Nanobody designs against a putative bacterial enzyme related to lactoylglutathione lyase

The target was a putative bacterial enzyme related to lactoylglutathione lyase, possibly a single domain of it. The site spanned two helices and neighboring strands and loops. All structures were computed, and every statement about binding is a prediction from the modeled interface, not a measurement.

Target sequence: MAKVLGVGGIFFKTQDAAALREWYARVLGLEISDWGMFFTPDMVKDKPGSGTVFSAFSADSDYFKPSEKEFMFNLIVDDMDGMLARAKEAGVWPVKQQEESYGRFAHIIDLEGRKIELWEPKPTPEQT

Starting nanobody (VHH): QVQLVESGGGLVQAGGSLRLSCAASGRTSSIRQMGWFRQAPGKERDIVAAILILVDFTYYADSVKGRFTISRDNAKNTVYLQMNSLKPEDTAVYYCNAISFDKATKKFYTSWGQGTQVTVSS

Predicted starting complex, target first:
């Protein structure tokens, strides 16, 4: 039987592509070319507990606030403290931070008002 | 280069109001975000409010939502912070910040003002 195997990409529009690419490079160290960025499985192979989530939130959820977009990005980071220090040097502070059993989270707002949830995964508990 | 000059700080009683101003000069057309930050004694600098220029979008720290309003006068390249219902916990040095994009160099730059003291007495 035919199956969907996963998320192959996320595509979105911007009012200023050059500024947006440089914002992501400066704030998050994400080197986005004019065609985008390709994340490979190898980039998270040493980060157990990582994965891709495809989920719908209820229409009355406020989890994406203050963003007014109907979506939110979740981006996996290897070192939350280092990532937030980079962002703060660029003038971008988190609006929320949270510690959970499956990882550490921080929320920032990008150049055009999109909410980004940064996620530092924690290892899944192993069977003994 | 962008220069930022804050004004409007001072001493006010709890429950009172103040309005801070931040005038931007220099290469102001390059500005993409302006914001207010504060640093209380013994604490790290933290965000208060920001305005995104491209999409005319504002956001706030949870501690000031409903009490503070950031606004911008596009013609004058000035942002304001209207601070109402002030509390002693709002006592801090308030800094204006701008993030600018230079299309020629394709680089972002961060500018800070000198800071203005806000003191809220009991």
């Amino acid at each position: 039987m035919a199956k969907v195997l996963g998320v192959g990409g996320i595509f979105f529009k911007t009012q200023d592509a050059a500024a947006l690419r440089e914002w992501y490079a400066r704030v998050l160290g994400l080197e986005i070319s004019d065609w985008g960025m390709f994340f490979t499985p190898d980039m998270v192979k040493d980060k157990p507990g990582s994965g891709t989530v495809f989920s719908a939130f209820s229409a009355d959820s406020d989890y994406f606030k203050p963003s007014e977009k109907e979506f939110m990005f979740n981006l996996i980071v290897d070192d939350m403290d280092g990532m937030l220090a980079r962002a703060k040097e660029a003038g971008v502070w988190p609006v929320k931070q949270q510690e959970e059993s499956y990882g550490r989270f921080a929320h920032i707002i990008d150049l055009e008002g999109r909410k980004i949830e940064l996620w530092e995964p924690k290892p899944t508990p192993e069977q003994t | 280069q962008v220069q930022l000059v804050e004004s409007g700080g001072g001493l006010v009683q709890a429950g009172g109001s103040l309005r801070l101003s931040c005038a931007a000069s220099g290469r102001t057309s390059s500005i993409r975000q302006m914001g207010w930050f504060r640093q209380a004694p013994g604490k790290e600098r933290d965000i208060v409010a920001a305005i995104l220029i491209l999409v005319d979008f504002t956001y706030y720290a949870d501690s000031v939502k409903g009490r503070f309003t950031i606004s911008r006068d596009n013609a004058k390249n000035t942002v304001y912070l209207q601070m109402n219902s002030l509390k002693p916990e709002d006592t801090a040095v308030y800094y204006c910040n701008a993030i600018s994009f230079d299309k020629a160099t394709k680089k972002f730059y961060t500018s800070w003002g000198q800071g203005t003291q806000v003191t809220v007495s009991s």

Residues were numbered sequentially along each chain, not by an antibody scheme. Initially, the binder's framework surrounded target W93, CDR2 lay against target P66, I109 and E112, and CDR3 covered the target helix running from A18 to R26. All edits were made to the binder, each time on the working design, the best so far, which also served as the comparison.

Design 1. The edit T to V at position 110 (CDR3) was predicted to improve binding. Threonine had hydrogen-bonded to target R26, whereas valine rested against target A90. The two side chains are similar in shape, so a nonpolar contact appeared to be worth more here than the hydrogen bond. This became the working design.

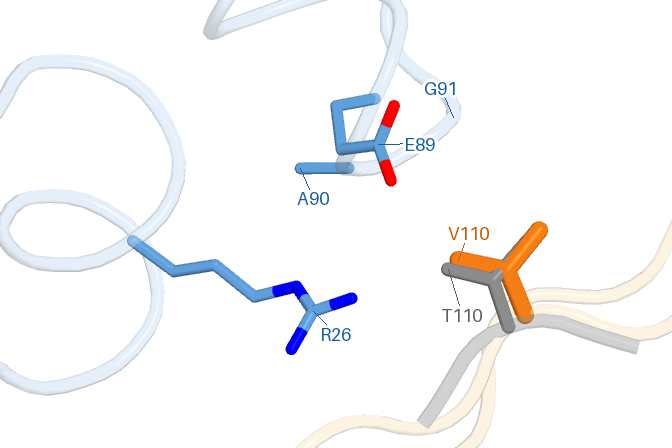
T to V at position 110 near target R26 and A90, with the old side chain gray, the new one orange and target residues blue. Throughout, dashed lines are the polar contacts of just the one model drawn; the text goes by what most predictions agree on, which may be fewer bonds.

Design 2. The edits L to F at position 54 and F to V at position 57 (both CDR2), with N to Y at position 97 (CDR3), ranked far lower. Binder F57 had covered target P66, S67 and G113, while L54 and N97 had only grazed the target. No reliable complex emerged, so the contacts could not identify the cause.

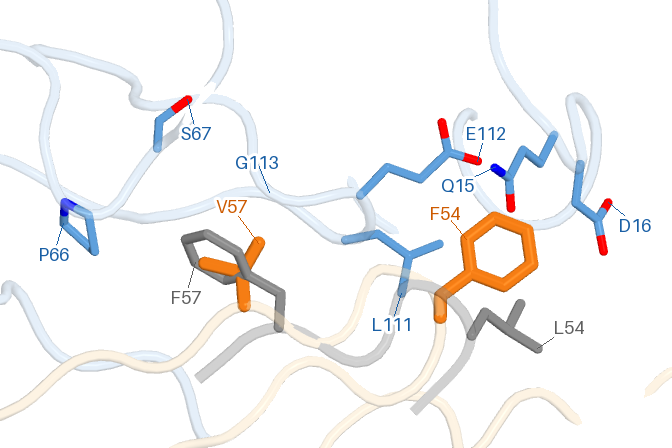
F to V at position 57 and L to F at position 54, with target Q15, P66, S67 and G113.

Design 3. Combining F to I at position 57, N to D at position 97 and F to Q at position 101 (CDR3) was predicted to be highly damaging. The binder could not be placed with confidence. Losing the rings that had covered target P66 and target A18, A19 and E22 may have mattered, as may the added charge.

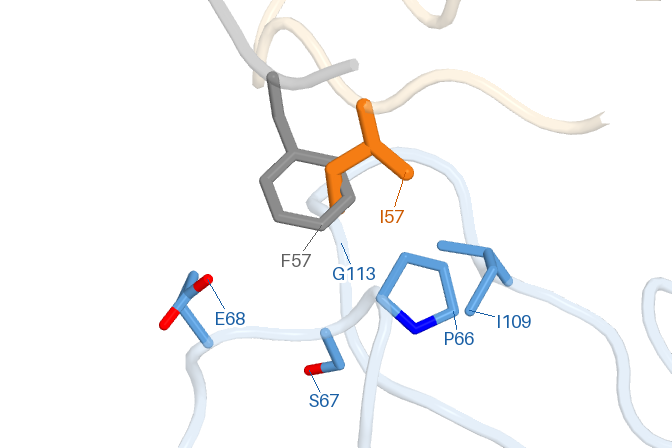
F to I at position 57, with target P66, S67 and G113.

Design 4. Together, L to N at position 52 (CDR2), L to H at position 54 and V to A at position 110 were predicted to weaken binding greatly. Binder L52 had lain against target E112, and V110 against target A90. Each edit reduced hydrophobic character, a plausible cost, but the model gave no dependable pose to examine.

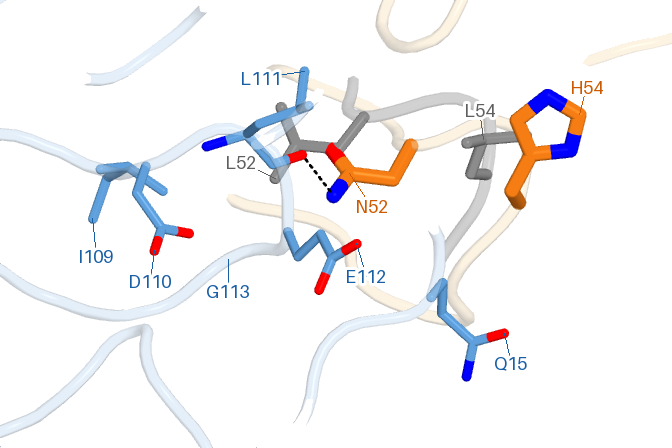
L to N at position 52 and L to H at position 54, with target Q15, L111 and E112.

Design 5. The edit K to R at position 103 (CDR3) was predicted to be tolerated, ranking about the same. Lysine had only brushed target D16, while arginine formed a salt bridge with it. Exposed ion pairs compete with water, which may explain the lack of gain. The edit was not kept.

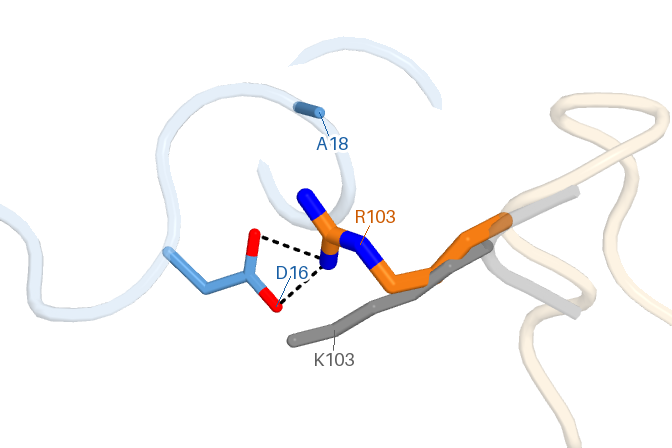
K to R at position 103, with target D16 and A18.

Design 6. With R to G at position 32 (CDR1), L to S at position 52 and Y to E at position 59 (CDR2), the design ranked much lower. Its placement was uncertain. The edits removed the side chains that had paired with target D16, leaned on target E112 and covered target P66, V95 and I109. That last patch is nonpolar and probably suited glutamate poorly, although no edit was isolated.

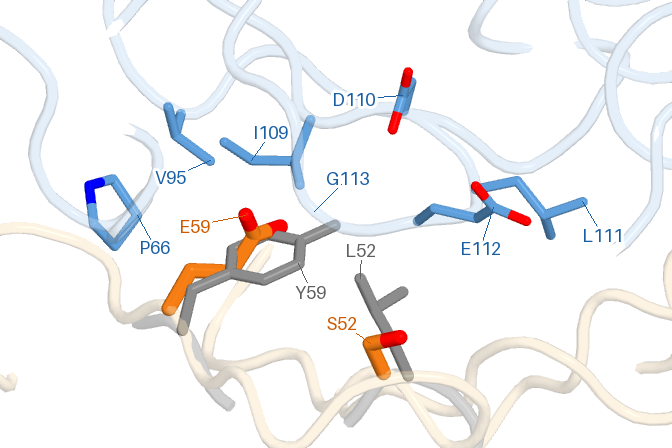
Y to E at position 59 and L to S at position 52, with target P66, V95, I109 and E112.

Design 7. The edits L to V at position 54, I to M at position 99 (CDR3) and V to T at position 110 were predicted to impair binding severely. Binder V54 settled against target Q15, and residue 99 shifted from target G91 to V92. Binder T110 gave up target A90 for the earlier hydrogen bond to R26. This reversal of design 1 probably contributed, but the contacts did not explain so large a drop.

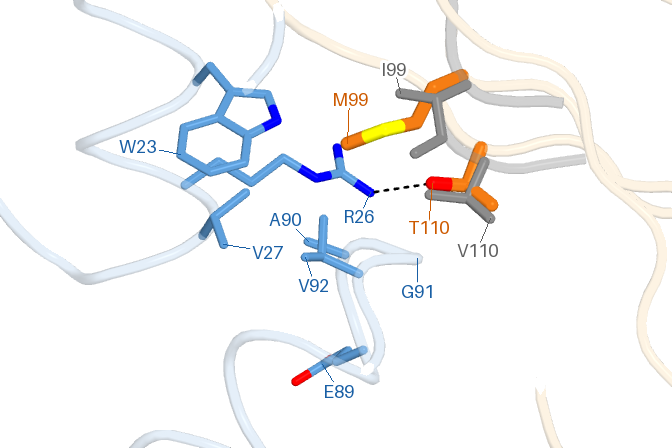
I to M at position 99 and V to T at position 110, with target R26, A90, G91 and V92.

Design 8. On its own, L to D at position 52 was predicted to be very harmful. No credible binding arrangement was found. Leucine had touched target E112, so aspartate would likely have faced a like charge while removing a hydrophobic surface.

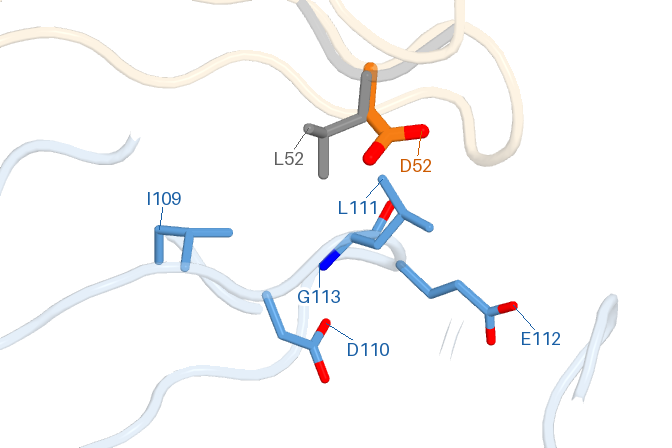
L to D at position 52, laid onto the earlier design's pose, with target D110, L111 and E112.

Design 9. A design carrying L to N at position 52, F to L at position 101 and F to L at position 108 (CDR3) ranked far lower. Binder N52 left target E112, touched L111 and hydrogen-bonded to the target backbone at D110 and L111. Binder L101 kept target A19 but lost A18 and E22. Binder L108 kept target E22, W23 and a backbone hydrogen bond to R26, but no longer nestled against A19, R26 or L111. The new hydrogen bonds apparently did not offset the thinner coverage of the helix.

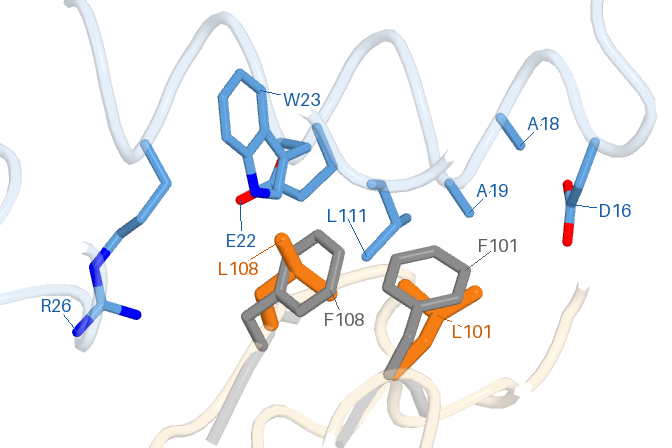
F to L at positions 101 and 108, with target A18, A19, E22, W23 and R26.

Design 10. The edits L to I at position 52, F to L at position 57 and F to L at position 108 were predicted to strengthen binding. Binder I52 reached target I109 and L111 as well as E112, while L57 held target P66 and S67 but lost G113. Binder L108 lay along target E22, W23 and R26 with its backbone hydrogen bond intact. The broader contact at 52 may have helped, although credit could not be divided. L108 alone was thus unlikely to explain design 9. All three edits entered the working design.

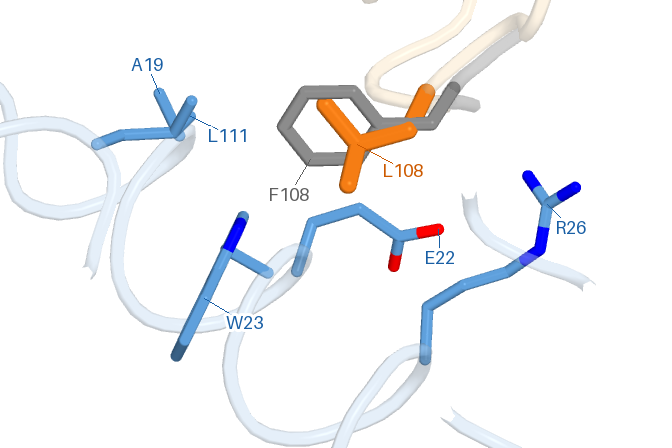
F to L at position 108, with target E22, W23 and R26.

Design 11. Introducing L to K at position 57, Y to F at position 59 and I to L at position 99 was predicted to be strongly damaging. Binder K57 abandoned target P66 and S67 for a salt bridge with E68, whereas F59 kept the tyrosine's contacts. Binder L99 lost target G91 and only skimmed nearby residues. Elsewhere, binder R45 drew against target W93, but I52 and L108 loosened from target L111 and R26, respectively. The ion pair seemed a poor exchange for the lost packing.

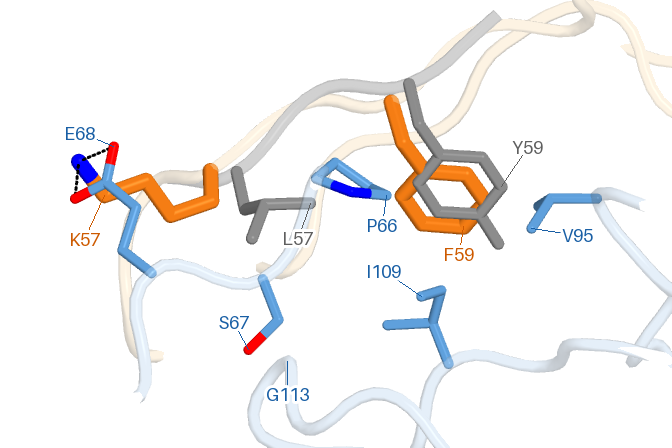
Y to F at position 59 and L to K at position 57, with target P66, E68, V95 and I109.

Design 12. The edits M to V at position 34 (CDR1), T to A at position 58 (CDR2) and F to Y at position 101 were predicted to be advantageous. Binder residue 34 stayed clear of the target, residue 58 still only grazed target P66, and Y101 covered target A18, A19 and E22 as phenylalanine had. Binder L57 exchanged target S67 for G113, and I52 lost target L111. These shifts did not explain the gain. All three edits were carried into the working design.

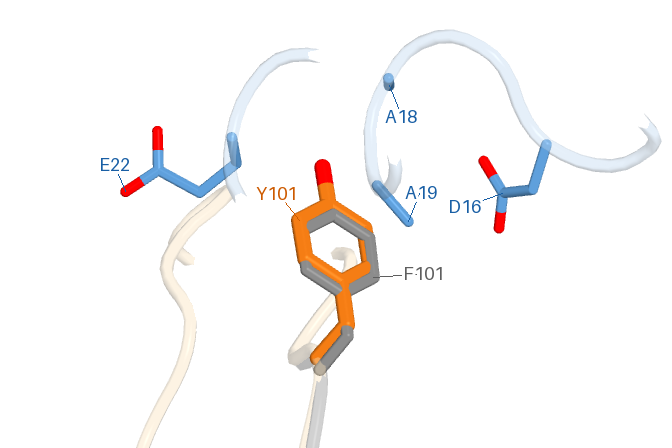
F to Y at position 101, with target A18, A19 and E22.

Design 13. Together, Q to T at position 33 (CDR1), Y to E at position 109 (CDR3) and V to D at position 110 ranked much lower. Binder residues 33 and 109 were peripheral before and after. Valine had fitted against target A90 and G91, but aspartate only skirted them and target E89, whose charge may have repelled it. Binder V55, L57 and I99 also lost contacts, suggesting a wider loosening.

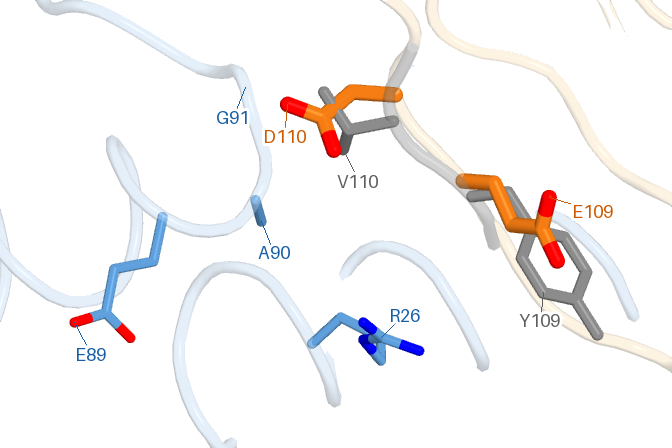
V to D at position 110 and Y to E at position 109, with target R26, E89, A90 and G91.

Design 14. The edits R to G at position 32, I to V at position 99 and L to V at position 108 were predicted to weaken binding. Glycine forfeited the salt bridge to target D16 and the contact with target L111. Binder V99 retained target G91, while the shorter V108 kept target E22 and R26 but no longer reached W23. The losses at either 32 or 108 could have been responsible.

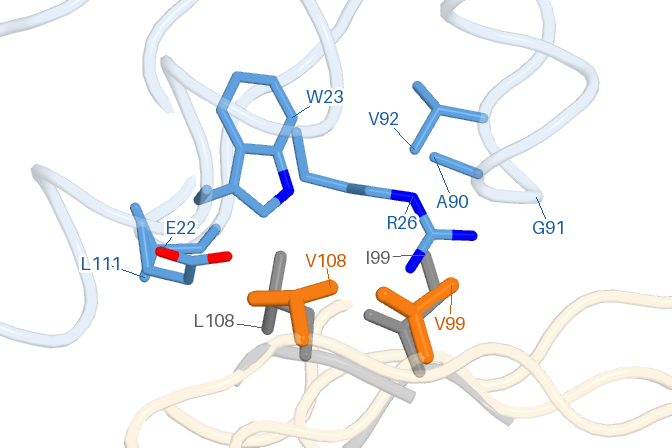
L to V at position 108 and I to V at position 99, with target E22, W23, R26 and G91.

Design 15. Making I to K at position 52, L to T at position 54 and A to W at position 58 was predicted to impair binding. Binder K52 kept target I109 and hydrogen-bonded to the target backbone at I109 and D110, but lost E112. Binder T54 only brushed target Q15 and E112, where leucine had by now made firm contact, and W58 found no lasting partner. As in design 9, new hydrogen bonds did not appear to replace hydrophobic contact.

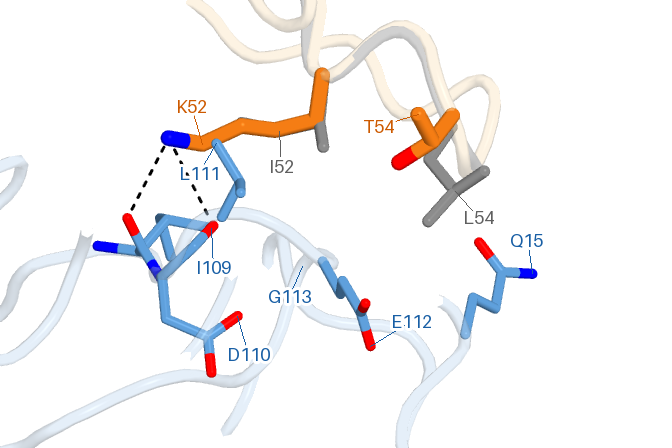
I to K at position 52 and L to T at position 54, with target Q15, I109, D110 and E112.

Design 16. The edit L to G at position 57 was predicted to be harmful. Leucine had bridged target P66 and G113, while glycine made no persistent contact. Binder I52 picked up target G113, but this seemingly did not compensate for the missing side chain and a more flexible loop.

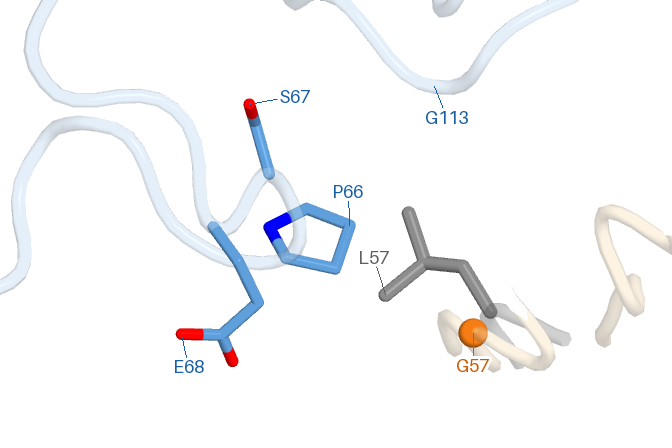
L to G at position 57, with target P66 and G113.

Design 17. With L to K at position 108, the design ranked far lower. The model produced no trustworthy complex. Leucine had lain across target E22, W23 and R26, so lysine probably brought a charge against the tryptophan ring and close to the like-charged arginine.

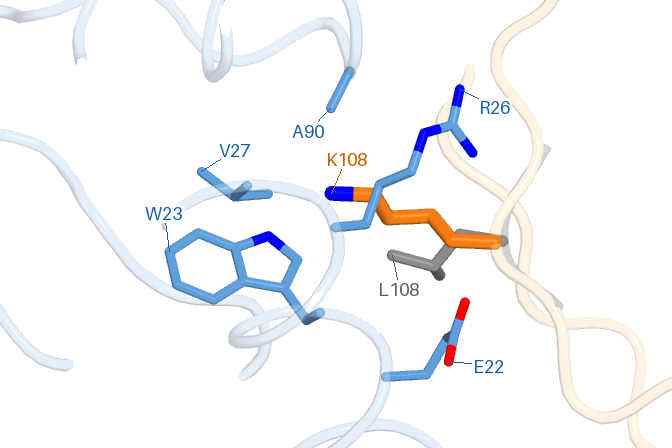
L to K at position 108, laid onto the earlier design's pose, with target E22, W23 and R26.

Design 12 was the best overall, ranking far higher than the start, with a confidently predicted interface. It carried V34, I52, L57, A58, Y101, L108 and V110.

Final sequence: QVQLVESGGGLVQAGGSLRLSCAASGRTSSIRQVGWFRQAPGKERDIVAAIIILVDLAYYADSVKGRFTISRDNAKNTVYLQMNSLKPEDTAVYYCNAISYDKATKKLYVSWGQGTQVTVSS

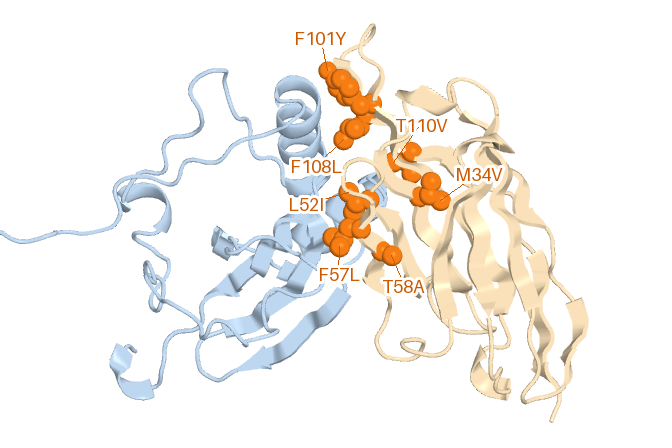
The whole final complex, with the target pale blue, the binder pale orange and side chains that differ from the start as orange spheres.

The predictions favored a largely hydrophobic binding face. In CDR2, they favored isoleucine at 52 against target I109 and E112, leucine at 57 over target P66 and G113, and an aromatic residue at 59 on target P66, V95 and I109, flanked by binder L54 and V55. In CDR3, they favored an aromatic residue at 101 and leucine at 108 along the target's A18 to R26 helix, with isoleucine at 99 and valine at 110 beside target A90 and G91. Binder R32 paired with target D16, and framework residues F37, R45, I47 and W112 enclosed target W93. Several of these preferences rested on combined edits, and the residues around target W93 were never varied.

Single edits argued most clearly against aspartate at binder position 52, glycine at 57, lysine at 108 and threonine at 110. More broadly, the predictions disfavored trading close nonpolar contact for a hydrogen bond or salt bridge, even beside charged target residues.